# Fitting a minibinder to a methionine-rich surface

A surface rich in methionine and leucine poses an awkward chemical problem: its flexible, oily side chains offer plenty to bury but few hydrogen bonds to fix a partner's orientation. The site on this target, a DUF937 domain-containing protein from Rhizobiaceae, mixed such residues with glutamines and glycine-rich loops.

Target sequence: MNEMVTRVADRVGLAPDAAEKAIGMMLGFLQREADDAAVARMIEAIPGAPELVGKFNGEGAGGGGLLGGLMSSFGGGGIMTLGQQLMSQGLGMGEITALAKETMAVAREHAGDETVDTVIASVPGLSQFV

Starting sequence of the 88-residue minibinder: SRRLEKLIKEFIKEAKKKKIDKKLANEIVDFEEEVIKKIYELGLANDVIIKSFEMLIHILKNAKNEKDIEFWSIESIKFLEAYLKLLQ

Co-folded model of the target and the binder:
Amino acid sequence: MNEMVTRVADRVGLAPDAAEKAIGMMLGFLQREADDAAVARMIEAIPGAPELVGKFNGEGAGGGGLLGGLMSSFGGGGIMTLGQQLMSQGLGMGEITALAKETMAVAREHAGDETVDTVIASVPGLSQFV
Amino acid sequence: SRRLEKLIKEFIKEAKKKKIDKKLANEIVDFEEEVIKKIYELGLANDVIIKSFEMLIHILKNAKNEKDIEFWSIESIKFLEAYLKLLQ
Repeated sequence: MNEMVTRVADRVGLAPDAAEKAIGMMLGFLQREADDAAVARMIEAIPGAPELVGKFNGEGAGGGGLLGGLMSSFGGGGIMTLGQQLMSQGLGMGEITALAKETMAVAREHAGDETVDTVIASVPGLSQFV
Repeated sequence: SRRLEKLIKEFIKEAKKKKIDKKLANEIVDFEEEVIKKIYELGLANDVIIKSFEMLIHILKNAKNEKDIEFWSIESIKFLEAYLKLLQ
């Protein structure tokens, strides 16, 4: 089990499987939406993160049906979409906020504050949660 | 449900004329709560739709600075527009 997944799961109060999926979904979202150079550096610096992104990246992208249709009308893929997807996995707003904070804390430890701050600043709406 | 459609359409129209500030954000929160009530009354409840409104309400209530208030007010209006299209 990835050390980041175990740490975040414990601190948020999520089952390890749920935390693994949620972290993978969040990192995949950042890879698509954040500053390309900064997010690549961040993900590469975190042990096991590239594998998590690869494993769960498709979970959000295949959003057909009601949610996918709504979001494509607005150019979807923004942070609201990530929040909707995490809530559909059973996370409440408190857990989503804690997940974001703890995952970014791990990222800061590995990639440094400048890289993580650049990632956060490049994604509209993210700073409220971290 | 033409009444709900009219209600949402008129709110969006009036909201777009206003300065995006805490006052408007509070009006948006109140309206989204009213929409949830109407959705249940009309038997239109859908888990994804309800949770999306609840998420936006939570976030907008807790937004503290002008930038977050503006961003999430706009996201709420966008979602109301998307939901209006779904009703039509």

All structures and effects described here came from computation and interface scoring, with nothing measured experimentally. Each mutant was made from, and compared with, the best design so far, called the template.

## Helix 3 and its neighbours

The first mutant combined Val48→Phe and Ser52→Ala in the binder's helix 3. The valine had rested against target Leu67, and the serine had hydrogen-bonded to target Gln84. The modelled interaction got weaker. Phe48 reached target Leu67, Met71 and Gln84, but Ala52 only grazed target Met80. The extra packing may not have repaid the lost hydrogen bond.

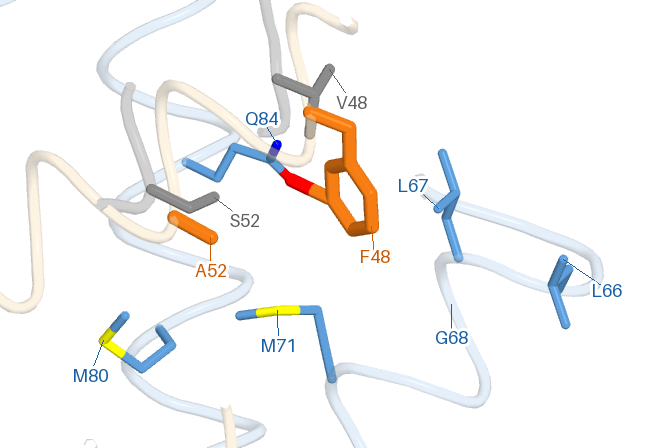
Val48→Phe and Ser52→Ala near target Leu67, Met71 and Gln84, with old side chains gray, new ones orange and target residues blue. In every panel, a dashed line is a polar contact in that particular model; some don't hold up in repeat predictions, and the text doesn't count them.

Next came Ile59→Arg with Glu75→Leu. The isoleucine had touched target Met93 and Phe129, its backbone bonding to target Gln128, while the glutamate had brushed target Met80. This mutant was far inferior by the score. It could not be placed reliably on the target, so contacts offered no explanation, though a charge may sit badly among those nonpolar neighbours.

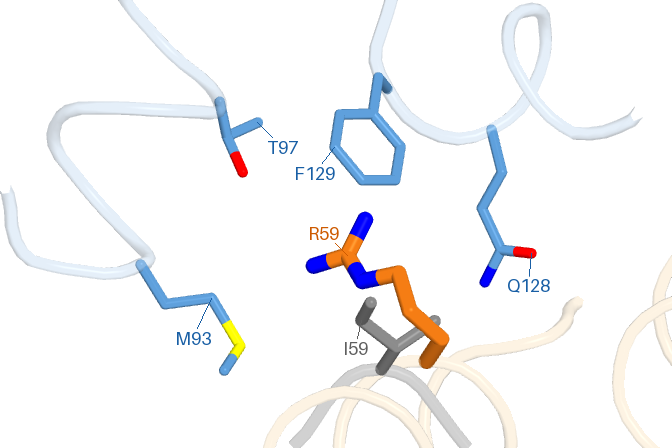
Ile59→Arg beside target Met93, Gln128 and Phe129.

Val48→Leu, made alone, lengthened the side chain facing target Leu67. Predicted binding was essentially unchanged. Leucine met the same partner, so its extra carbon apparently added little.

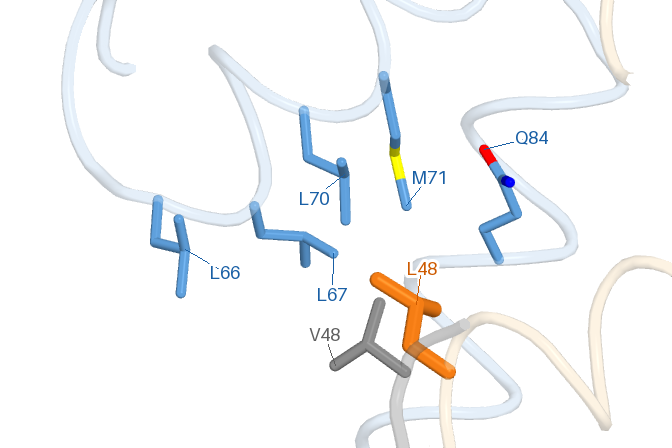
Val48→Leu near target Leu66 and Leu67.

Lys51→Phe and Lys85→Val replaced a lysine lying against target Met87 and another with no lasting target contact. The modelled interaction got stronger, and both mutations entered the template. The binder shifted, with Phe51 covering target Gly83, Gln84, Met87, Met93 and Ile96, and binder His58 bonding to the backbone of target Gln128. Val85 remained unengaged. Removing a positive charge from a largely nonpolar patch may have helped, but neither mutation was tested alone.

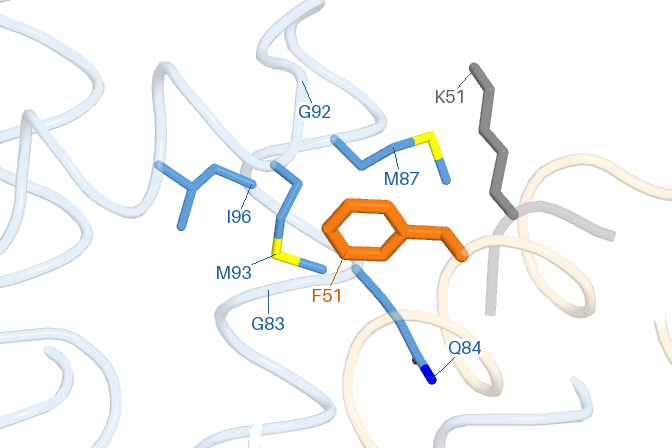
Lys51→Phe among target Gln84, Met87, Met93 and Ile96.

## The aromatic side chains of helices 3 and 4

In helix 4, Phe71→Asn was paired with Lys78→Tyr. The phenylalanine had leaned on target Gly76 and Pro124, and the lysine on target Phe74. The pair was predicted to bind worse. Tyr78 kept the lysine's partner, whereas Asn71 found none, suggesting that a short amide could not replace the ring's reach to the target loops.

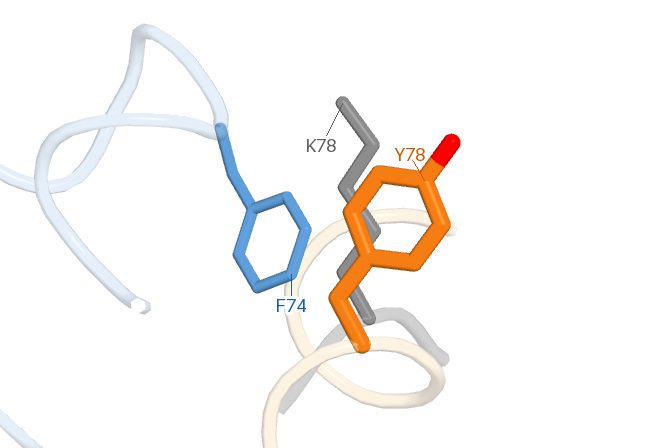
Lys78→Tyr beside target Phe74.

Phe51→Trp enlarged the ring on the patch around target Met87, and Ala63→Leu enlarged a loop residue that had skimmed target Gln128. The modelled interaction became much weaker. Trp51 kept all the phenylalanine's partners and added target Met80, while Leu63 stayed marginal. Binder Asn62 lost target Gln128, and binder Met55 lost target Gly83. Crowding was possible, but the contacts did not explain so large a drop.

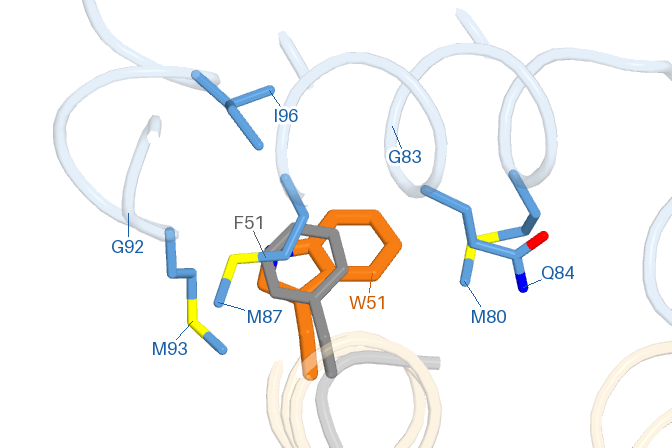
Phe51→Trp among target Met80, Met87 and Met93.

Trp72→His changed a residue spanning target Ile79, Met80, Pro124 and Gly125. By the score, the result was far inferior. Of those partners, histidine retained only Pro124. Perhaps its polar ring was costly to hold beside a nonpolar surface that it covered poorly.

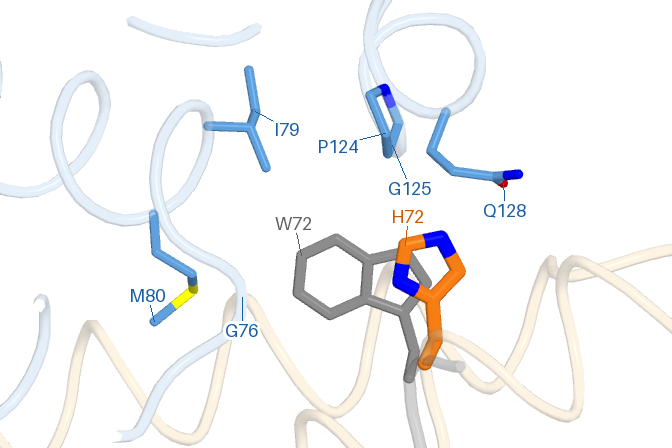
Trp72→His near target Ile79, Met80 and Pro124.

Phe51→Tyr added a hydroxyl to the ring lying between target Gln84, Met87, Met93 and Ile96. The mutant scored level with the template, which was kept. Tyr51 touched target Gln84, Met87 and Ser88, while binder His58 picked up target Met93, so gains and losses may have cancelled.

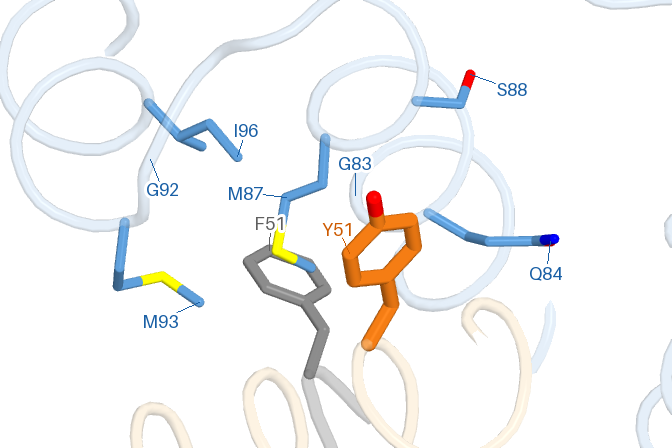
Phe51→Tyr near target Gln84, Met87 and Ser88.

## Around target Met80, Gln84 and Phe129

Met55→Phe came with His58→Asn. The methionine had nestled among target Met80, Gly83, Met93 and Phe129; the histidine had touched target Phe129 and bonded to the backbone of target Gln128. Predicted binding fell sharply. Phe55 met target Ile79, Met80 and Phe129, Asn58 disengaged, and binder Trp72 lost target Met80 and Pro124. A rigid ring may have disturbed the packing, or the missing hydrogen bond may have mattered more.

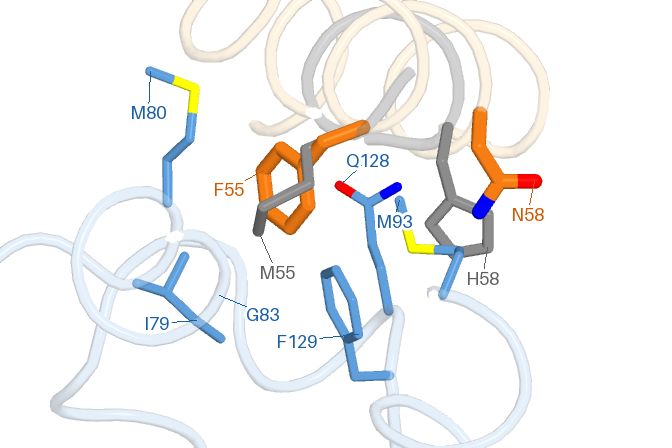
Met55→Phe and His58→Asn near target Met80, Gln128 and Phe129.

Ser52→Lys and His58→Thr altered the residues hydrogen-bonded to target Gln84 and Gln128, respectively. This mutant was predicted to bind far worse. Lys52 kept its bond and added target Met80, while Thr58 touched target Phe129 without the histidine's bond. Either that loss or a long, charged side chain in the serine's place could have been responsible.

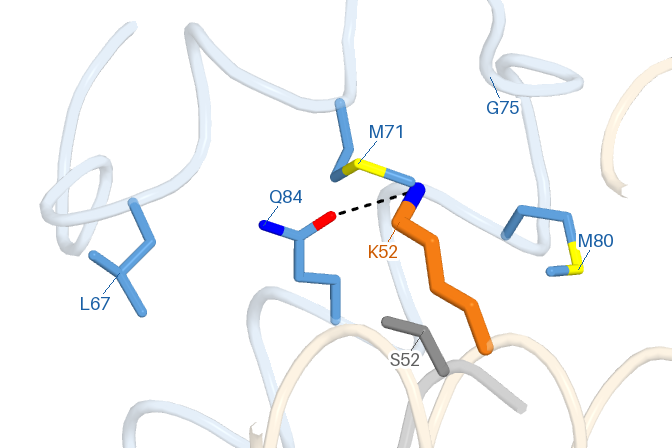
Ser52→Lys beside target Met80 and Gln84.

Phe51→Glu put an acid in place of the ring covering target Met87, Met93 and Ile96, and Glu54→Asp shortened a residue just reaching target Met93. The modelled interaction held about steady, and the template stayed. Glu51 merely brushed target Met87 and Ser88, and Asp54 had no stable partner. However, the binder shifted, bringing its Met55 onto target Met87 and its His58 and Ile59 onto target Met93, which plausibly compensated for the ring.

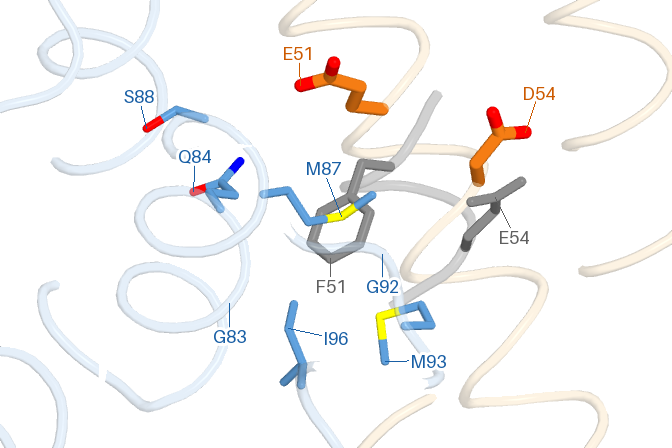
Phe51→Glu and Glu54→Asp near target Met87, Ser88 and Met93.

## Along helix 4 and across to helix 3

Trp72→Gly removed the whole side chain that had covered target Ile79, Met80, Pro124 and Gly125. The score hardly moved, and the template kept its tryptophan. Gly72 made no persistent contact, but binder Phe71 spread onto target Ile79 and Gly125. Glycine may have left room for this neighbour to substitute where histidine had not, a reminder that a larger deletion need not cost more.

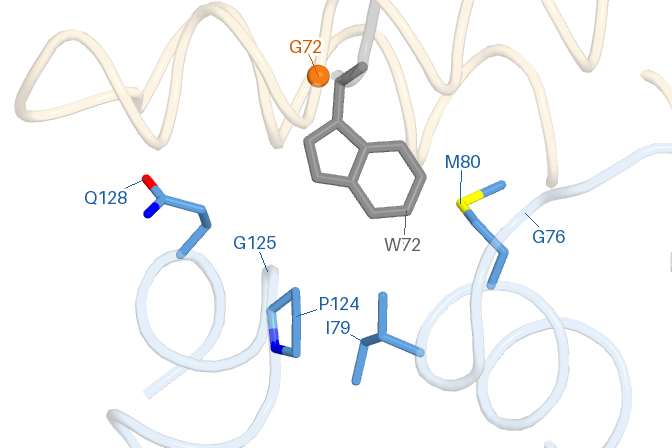
Trp72→Gly near target Ile79, Pro124 and Gly125.

Near the binder's C-terminus, Leu86→Glu replaced a leucine lying on target Leu66. The mutant was superior by the score and became the template. Glu86 and binder Ala82 both met target Met71, and binder Val85 reached target Leu70. No salt bridge appeared, so the benefit probably came from repacking at this end of the helix, where glutamate could offer its methylenes while keeping its charge in water.

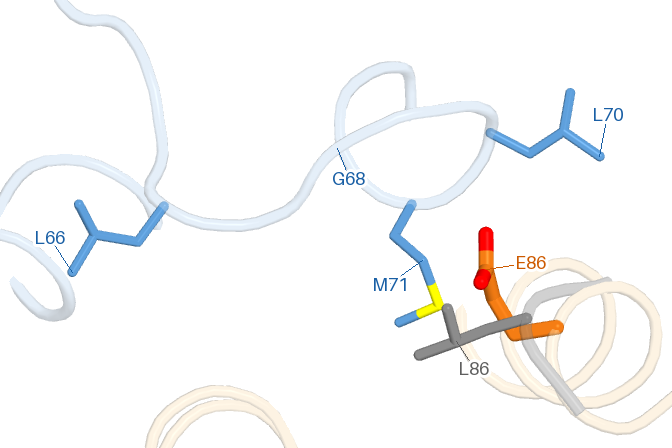
Leu86→Glu near target Leu66, Leu70 and Met71.

Ser52→Glu was combined with Trp72→Thr. The serine had bonded to target Gln84, and the tryptophan had contacted target Gly76, Ile79, Met80, Pro124 and Gly125. A much weaker modelled interaction resulted. Glu52 preserved the bond and touched target Phe74, Thr72 lost hold of the target, and binder Val48 and Phe51 parted from target Gln84. Since tryptophan had proved dispensable, likelier causes were the bulkier, charged residue at 52 or a polar one at 72.

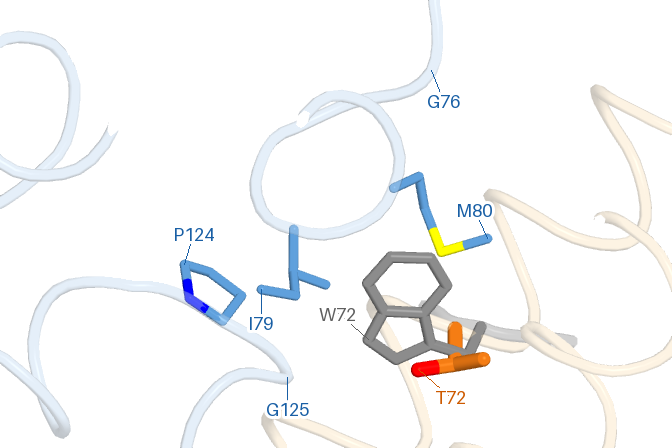
Trp72→Thr near target Ile79, Met80 and Pro124.

Phe51→Met and Ala82→Pro changed the ring on the target's Met87 patch and an alanine touching target Leu70 and Met71. The design was predicted to bind much worse. The binder moved, leaving Met51 on target Gln84, Met87 and Ser88, and Pro82 on target Leu70 alone. Proline lacks the amide hydrogen that a helix needs, making it the likelier cause, although its effect was not isolated.

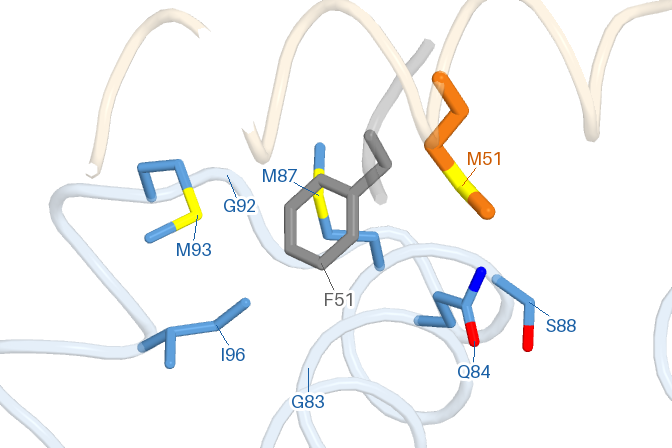
Phe51→Met among target Gln84, Met87 and Ser88.

Ala63→Ser and Phe71→Arg replaced an alanine at the fringe of target Gln128 and a ring resting on target Gly76 and Pro124. The modelled interaction strengthened, and both mutations were carried forward. Ser63 hydrogen-bonded to target Gln128, while Arg71 stayed against target Pro124. The new bond may have helped, with arginine's long chain preserving a contact that asparagine had lost, but their contributions could not be separated.

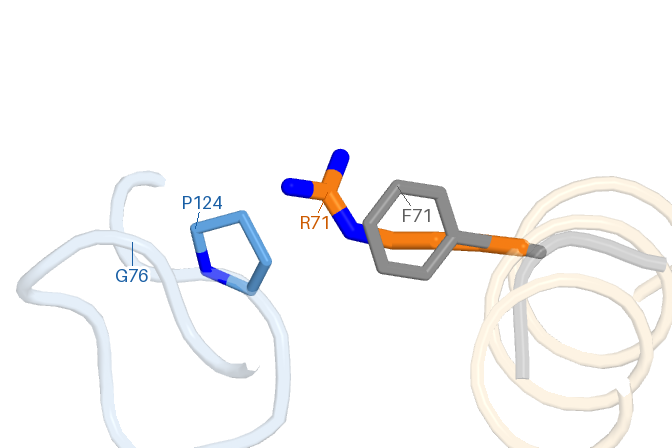
Phe71→Arg beside target Gly76 and Pro124.

## The interface as a whole

That mutant was the best design overall. It carried Lys51→Phe, Ala63→Ser, Phe71→Arg, Lys85→Val and Leu86→Glu, had a confidently modelled interface, and was predicted to bind far better than the starting design.

Final sequence: SRRLEKLIKEFIKEAKKKKIDKKLANEIVDFEEEVIKKIYELGLANDVIIFSFEMLIHILKNSKNEKDIERWSIESIKFLEAYLVELQ

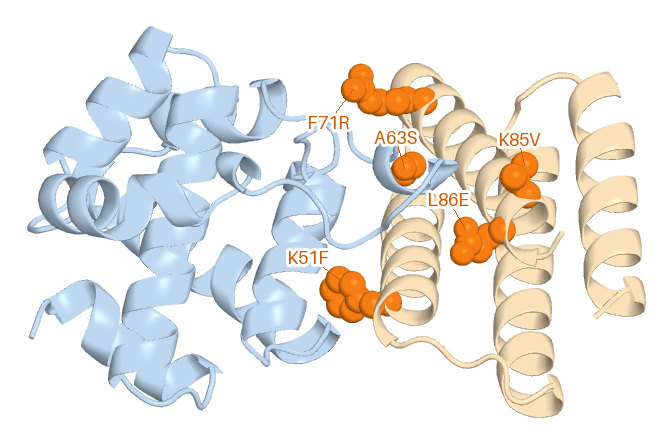
The final complex, with the target pale blue, the binder pale orange and side chains that differ from the start as orange spheres.

The predictions favored a nonpolar centre, with binder Phe51, Met55, Leu56 and Ile59 covering target Met80, Met87, Met93 and Phe129. Around it they favored hydrogen bonds from a small Ser52 to target Gln84, and from binder His58 and Ser63 to target Gln128. On helix 4, they preferred a side chain at 71 long enough to reach target Pro124, and glutamate over leucine at 86, with binder Ala82 and Val85 packing nearby.

Binder position 51 also tolerated tyrosine or, alongside Asp54, glutamate, and position 72 accepted tryptophan or glycine, apparently because neighbours could compensate. The clearest thing to avoid was histidine at 72. Paired mutations argued, less certainly, against tryptophan at 51, long charged residues at 52, phenylalanine at 55, shorter polar residues at 58, arginine at 59 and proline within helix 4.